Student: How does a small protein grip a site that mixes greasy side chains with polar groups and exposed backbone?

Tutor: It has to cover the nonpolar patches while finding partners for the polar groups it takes away from water. Here the target is a YlxR family protein from an unclassified Mesoplasma. All structures and outcomes we discuss are computed predictions, with no experiment to confirm them.

Student: The target sequence is: MGQLTLRKEVVSQTLQPFESLIRVVKTPKDEILIDSTKTIKGRGVYLAPSLEAIRQARKKRLLDKGLKIRIPNHIYDQLEIEVKEHW

The starting binder, a minibinder of 73 residues, is: GKKVSPEQFMNMSAAEMEKFLYGLNPDFDFSKFDKMSEKEQYAYGAKMAKKSGDRPYFRQLIIIYMLKKRGLL

Predicted starting complex, target first:
Amino acid sequence: MGQLTLRKEVVSQTLQPFESLIRVVKTPKDEILIDSTKTIKGRGVYLAPSLEAIRQARKKRLLDKGLKIRIPNHIYDQLEIEVKEHW
Amino acid sequence: GKKVSPEQFMNMSAAEMEKFLYGLNPDFDFSKFDKMSEKEQYAYGAKMAKKSGDRPYFRQLIIIYMLKKRGLL
Repeated sequence: MGQLTLRKEVVSQTLQPFESLIRVVKTPKDEILIDSTKTIKGRGVYLAPSLEAIRQARKKRLLDKGLKIRIPNHIYDQLEIEVKEHW
Repeated sequence: GKKVSPEQFMNMSAAEMEKFLYGLNPDFDFSKFDKMSEKEQYAYGAKMAKKSGDRPYFRQLIIIYMLKKRGLL
């Protein structure tokens, strides 16, 4: 954790530590992945680890806007699993 | 305890953070936590979060507290 890195959390629009957020990445090949290790190269958007944040992001298409691509519903479903199983 | 947002929590002093976390889980041993390695702190935080009413929220706050105590926040 040796250096502070802040990222804008997409629902609250507030800066929060990168380590405390879920990263969703669009790779250079336009693949959409949940980046649990925070090592995948690409454009990232960051989401609070909460079912409420996921619900709001889905309703308002916040990941789609942030990554400039349509996000399949199964990615939002996988985010719910990430929160329930890994947070 | 009342919920605070992560950004509100980040603005607390370390002592205020400890008081808040204690309110969420009074079993949290801050003196032991301070002596742990980073890897051990992540594991302890996950353990303590399992006993809270809102595991992801508690875990997010513990990560923020770790950063504060390590001088990064």

What happens in the trial of Q60D?

Tutor: It is predicted to be severely damaging. Binder Gln60, in helix 5, hydrogen-bonds to target Gln16 and the backbone of Ser20, and rests against Ser20 and Pro49. With aspartate, no reliable pose emerges. A shorter, charged side chain that cannot donate hydrogen bonds probably makes a poor substitute for the amide.

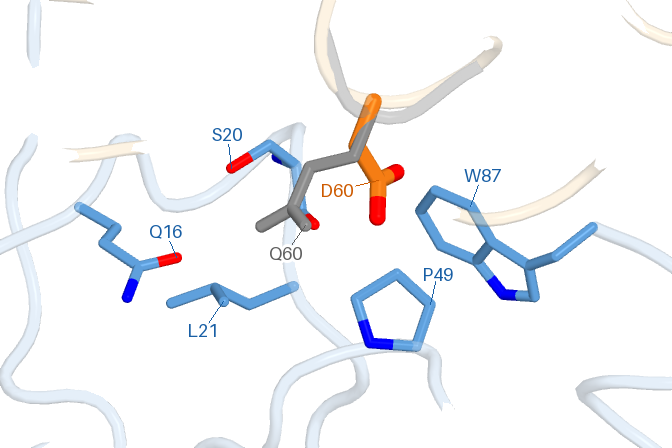
Q60D, laid onto the earlier design's pose near target Gln16, Ser20 and Pro49, with the old side chain gray, the new one orange and target residues blue. Here and below, any dashes link polar atoms that lie close in one sampled model; a bond that most other predictions lack is treated as absent in the text.

Student: What about R55L?

Tutor: The predicted effect is strongly negative. Binder Arg55, also in helix 5, hydrogen-bonds to the backbone of target Val83, Lys84 and Trp87 and lies against Trp87. The leucine variant has no dependable pose, so this trial cannot tell us whether the trouble is the missing bonds or leucine's branched shape.

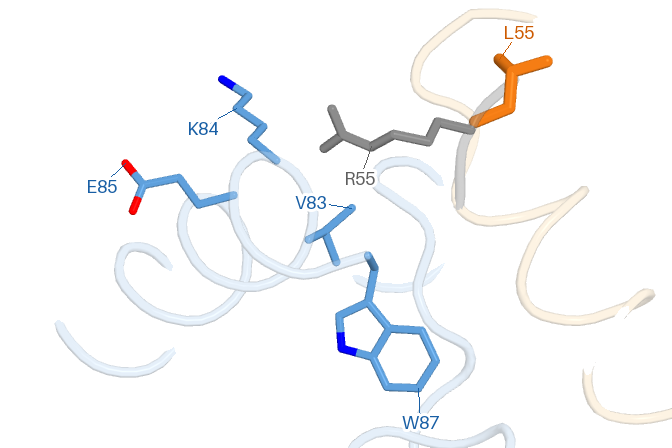
R55L beside target Val83, Lys84 and Trp87.

Student: And L67R?

Tutor: That is expected to reduce affinity sharply. Binder Leu67, further along helix 5, nestles against target Met1 and Pro17, while arginine leaves the binding arrangement uncertain. Placing a charge between those nonpolar side chains is probably costly.

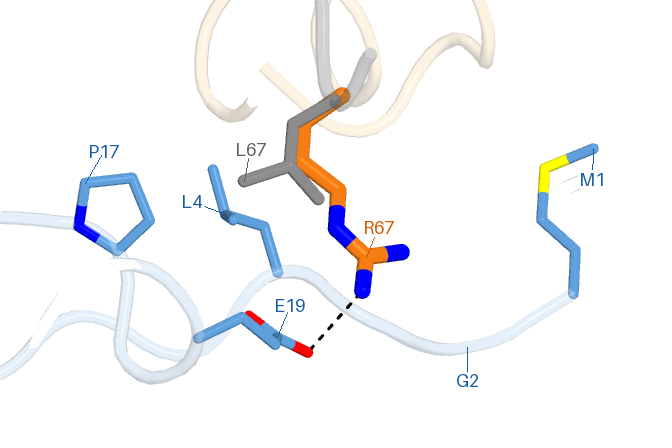
L67R with target Met1, Pro17 and Glu19.

Student: How does P56W fare?

Tutor: It is predicted to be highly damaging. Binder Pro56 fits against target Pro49, Val83 and Trp87. Tryptophan is hydrophobic too, yet gives no convincing pose, which suggests that this space suits a compact ring and cannot take a large one.

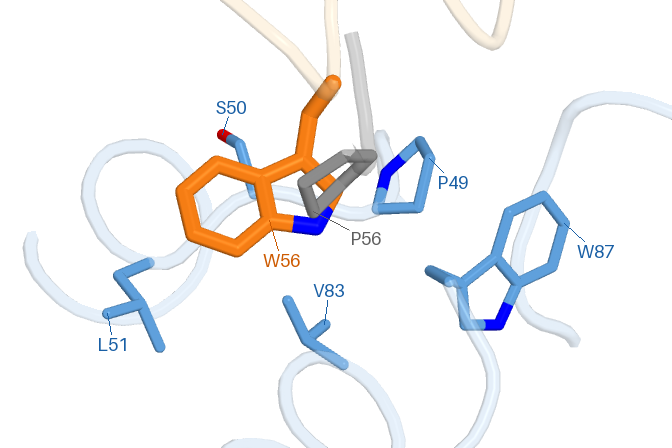
P56W among target Pro49, Val83 and Trp87.

Student: What does Y42F do?

Tutor: It is predicted to be tolerated, with no real gain, so the starting design remains the current lead. Either ring at this position in binder helix 4 touches target Met1, so the hydroxyl seems dispensable. Binder Glu38 and Leu72 stop packing against Met1, at no evident cost.

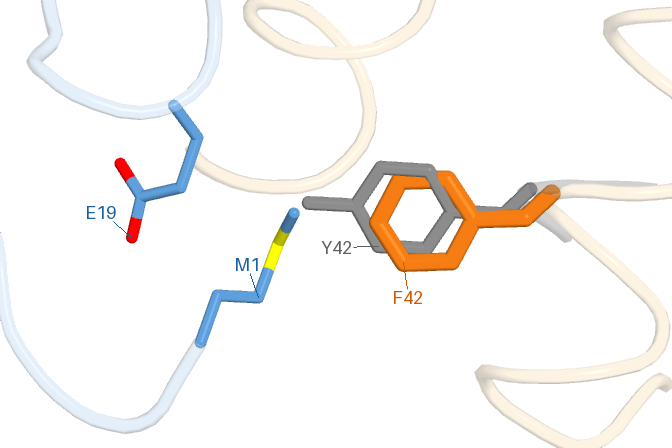
Y42F near target Met1 and Glu19.

Student: What comes of E7T?

Tutor: This mutation is expected to enhance affinity, and it joins the current lead. In binder helix 1, Glu7 simply leans on target Thr14, a strand residue, whereas threonine forms a hydrogen bond with it. That short polar link may be what helps, even as binder Leu72 loses touch with target Met1.

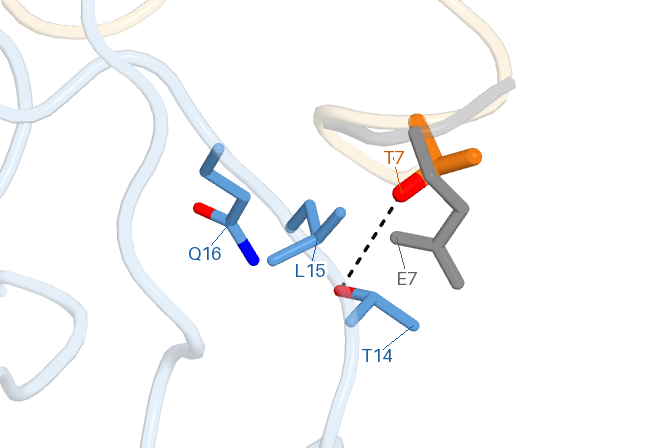
E7T beside target Thr14, Leu15 and Gln16.

Student: How about F20Y+K47E?

Tutor: The predicted effect is positive, and both are carried forward. Binder positions 20, in helix 2, and 47, in helix 4, make no lasting contact with the target before or after, so contacts do not explain the gain. The added hydroxyl or reversed charge might act on the binder's own fold, but neither can be credited alone.

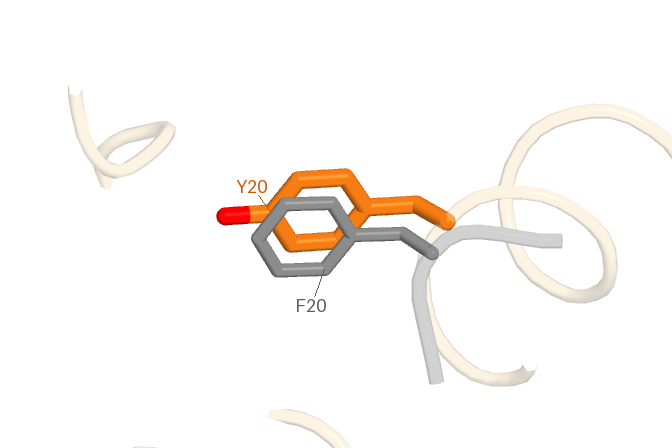
F20Y, with no target residue close enough to be drawn.

Student: And E38P+M48Q?

Tutor: The pair is predicted to be damaging and is dropped. Binder Glu38 hydrogen-bonds to the backbone of target Met1, a link that proline gives up. Binder position 48 has no persistent target contact as methionine or glutamine. The lost bond is a plausible cause, but either mutation could also disturb helix 4, where both sit.

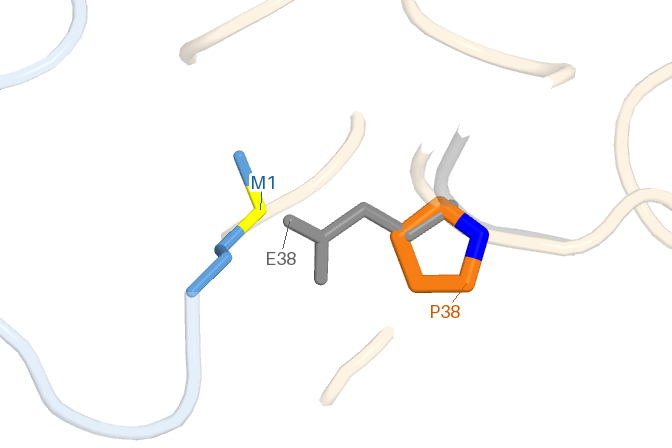
E38P near target Met1.

Student: What happens with Q60R?

Tutor: It is expected to reduce affinity. Like glutamine, binder Arg60 hydrogen-bonds to target Gln16 and the Ser20 backbone and touches Pro49, but it no longer packs against Ser20. Binder Pro6, Pro56 and Ile64 also lose their contacts with target Gln16, Pro49 and Pro17, respectively. With aspartate faring badly too, I infer that glutamine's length and neutrality suit this spot.

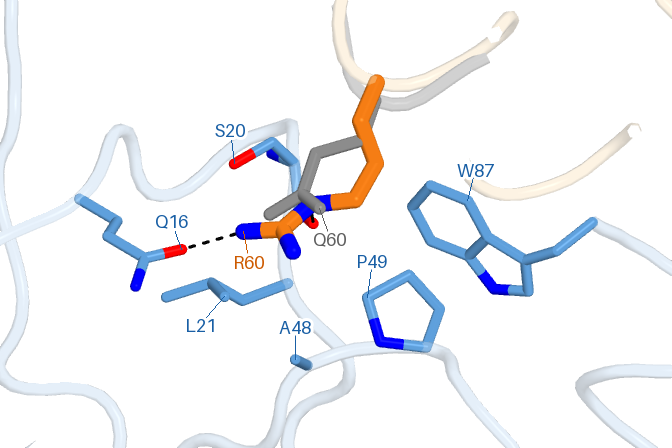
Q60R among target Gln16, Ser20 and Pro49.

Student: What about M66F+R70I?

Tutor: The predicted effect is heavily negative. In the current lead, binder Met66 and Arg70, both in helix 5, lie against target Met1. Phenylalanine keeps that contact, but isoleucine hardly reaches, and binder Glu38 and Tyr42 lose their hold on Met1 as well. Long, flexible side chains may wrap it better, though the two mutations cannot be judged separately.

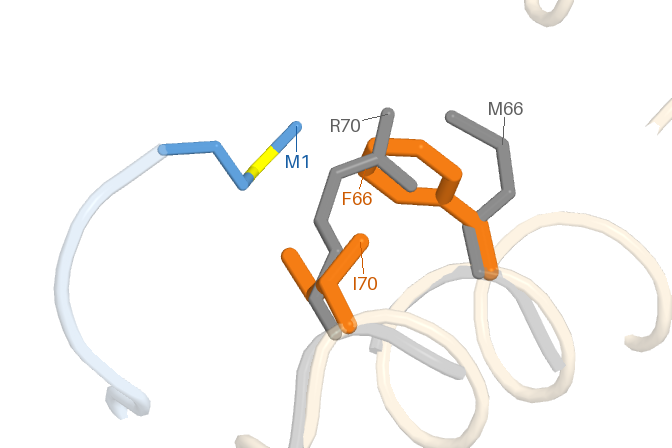
M66F+R70I around target Met1.

Student: How does Y57G turn out?

Tutor: It is predicted to be tolerated, leaving the current lead unchanged. Binder Tyr57 belongs to helix 5 but has no regular contact with the target, and glycine only grazes target Pro49. The ring apparently adds little to this interface.

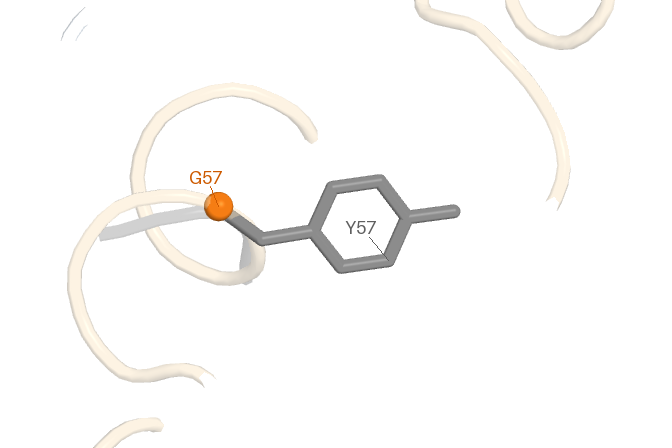
Y57G, with no target residue near enough to be shown.

Student: And P6A?

Tutor: That is predicted to be advantageous, and it enters the current lead. Binder Pro6, in helix 1, sits against target Gln16. Alanine merely brushes that residue, while binder Met10 gains a contact with it. Removing the rigid ring may let the helix settle more comfortably.

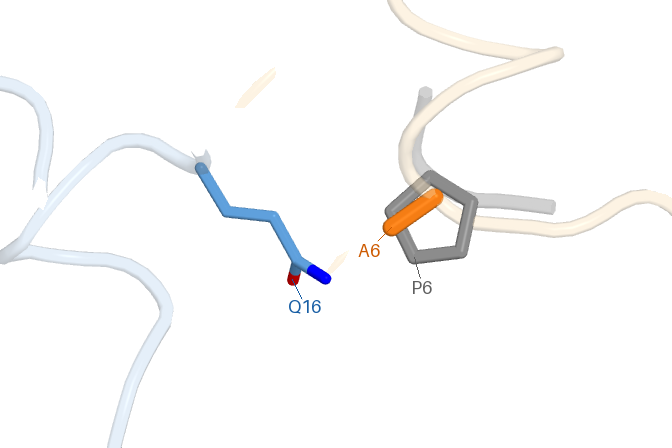
P6A beside target Gln16.

Student: What does R55A do?

Tutor: The predicted effect is neutral, and the current lead keeps arginine. Binder Ala55 loses the hydrogen bonds to the backbone of target Val83, Lys84 and Trp87, and scarcely meets Trp87. Meanwhile binder Ala6 replaces Met10 against target Gln16. So those bonds appear dispensable here. Leucine's poor showing may reflect its shape, although it was tried in an earlier design.

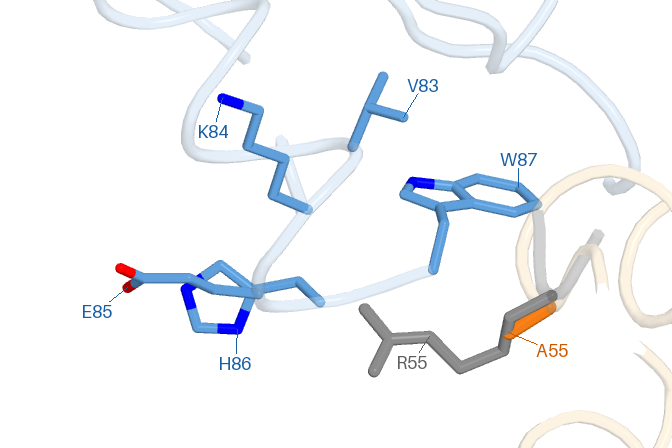
R55A near target Val83, Lys84, His86 and Trp87.

Student: What about the reversal, T7E?

Tutor: It is predicted to be tolerated, and threonine stays in the current lead. At binder position 7, the hydrogen bond to target Thr14 gives way to simple packing, while binder Ala6 closes in on target Gln16. Threonine's earlier advantage may therefore depend on the surrounding sequence, and its bond does not look essential.

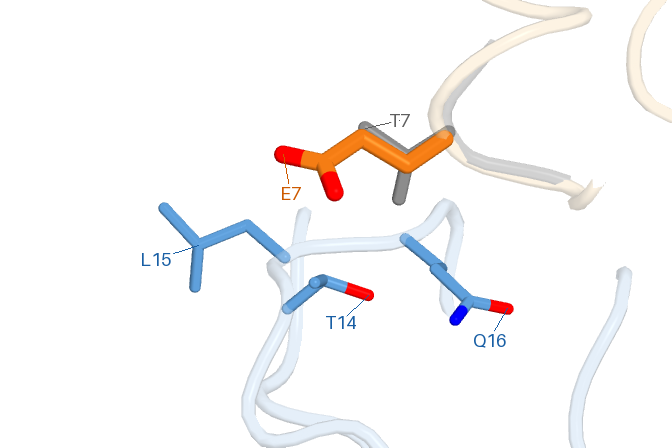
T7E beside target Thr14, Leu15 and Gln16.

Student: How does R55Y+L67Y fare?

Tutor: It is expected to reduce affinity greatly. Binder Tyr55 trades arginine's backbone bonds for packing against target Pro49 and Trp87. Binder Tyr67 leaves target Pro17, touches Met1, Gln3, Leu4 and Glu19, and hydrogen-bonds to Glu19, as binder Tyr42 now does. The pose shifts: binder Met10 moves from target Gln16 and Pro17 to Leu4 and Leu6, and binder Thr7 loses its bond to target Thr14. Either ring, or both, may force a poorer fit despite the new contacts.

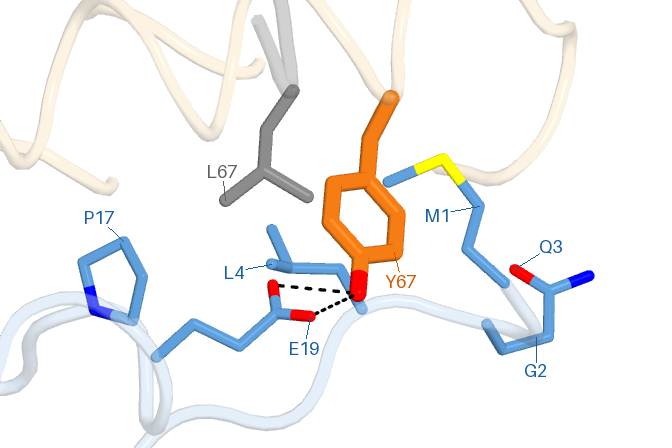
L67Y with target Met1, Gln3, Leu4, Pro17 and Glu19.

Student: And A6Q+L72Y?

Tutor: Together they are predicted to be very damaging. In the current lead, binder Ala6 just skims target Gln16, and binder Leu72, in a loop after helix 5, rests on target Gly2 and Gln3. Both side chains grow, and no trustworthy pose results. Crowding is possible at either place.

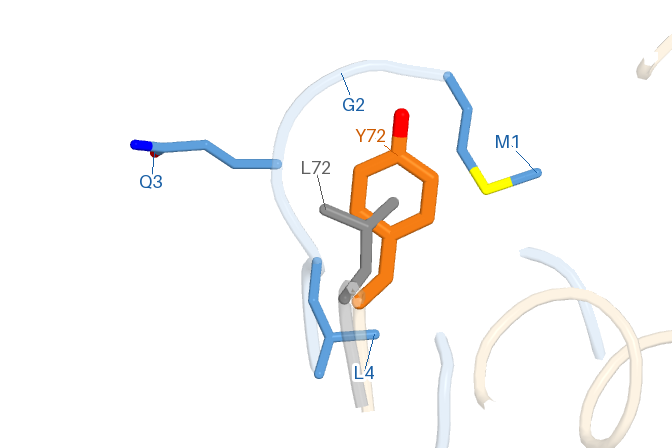
L72Y near target Met1, Gly2, Gln3 and Leu4.

Student: What comes of L72A?

Tutor: The predicted effect is strongly negative. Where binder Leu72 covers target Gly2 and Gln3, alanine makes only glancing contact with Gly2 and Leu4. Binder Met10 also slips off target Gln16. A methyl group seems too small to hold this target loop.

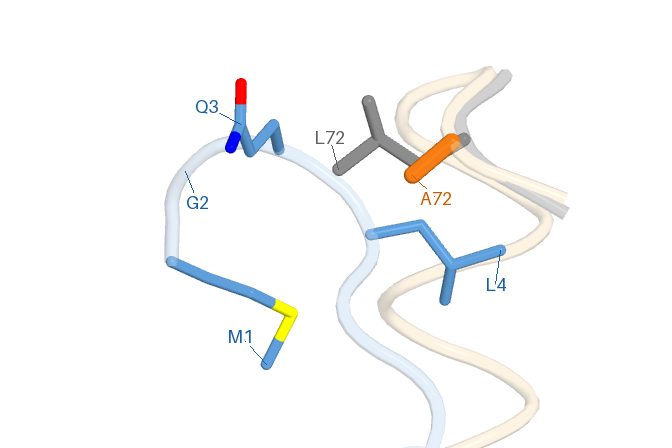
L72A beside target Gly2, Gln3 and Leu4.

Student: What about L72R?

Tutor: It is expected to reduce affinity substantially. Binder Arg72 gives up leucine's contact with target Gln3, but touches Gly2, hydrogen-bonds to its backbone and forms a salt bridge with Glu19. Binder Leu67 also reaches target Glu19. However, binder Glu38, Tyr42 and Met66 all let go of target Met1. The polar gains apparently cannot replace that enclosure, and the variants here together suggest a need for a medium-sized nonpolar side chain.

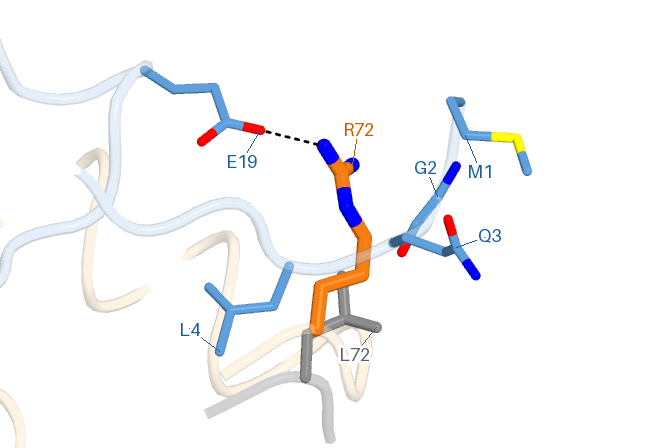
L72R with target Met1, Gly2 and Glu19.

Student: Which design comes out best overall?

Tutor: The one carrying P6A+E7T+F20Y+K47E. Its modelled interface is confident, and it is predicted to bind far better than the starting design.

Its sequence is: GKKVSATQFMNMSAAEMEKYLYGLNPDFDFSKFDKMSEKEQYAYGAEMAKKSGDRPYFRQLIIIYMLKKRGLL

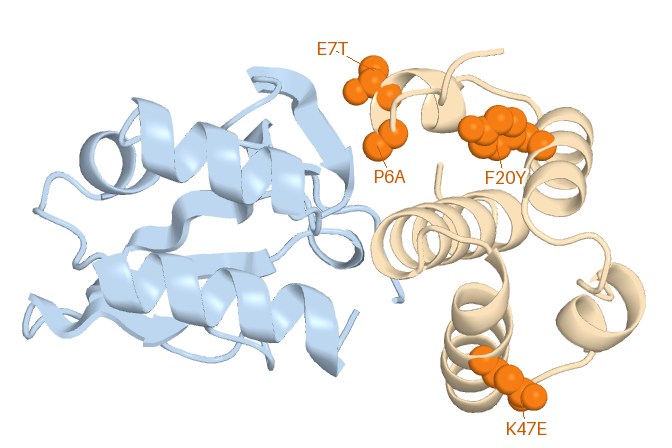
The whole final complex, with the target pale blue, the binder pale orange and side chains that differ from the start as orange spheres.

Student: So what does this target want from a binder?

Tutor: The predictions favor a closely fitted helix 5. That means compact Pro56 against target Pro49, Val83 and Trp87, neutral Gln60 bonding to target Gln16 and Ser20, and aliphatic Leu67 against target Met1 and Pro17. Binder Arg59, Ile63, Ile64 and Leu73 add contacts, though their importance is untested.

They also favor enclosing the target's N-terminal loop, with binder Leu72 over Gly2 and Gln3, and binder Glu38, Met66, Arg70 and an aromatic ring at 42 around Met1. In binder helix 1, alanine is preferred to proline at 6, while threonine at 7 is helpful or neutral depending on context. Binder position 55 accepts arginine or alanine, and Tyr20 and Glu47 help as a pair without a contact to explain it.

The predictions argue against charge at binder positions 60, 67 and 72, a large ring at 56, leucine at 55 and alanine at 72. They also discourage gaining a hydrogen bond or salt bridge at the expense of the surrounding fit.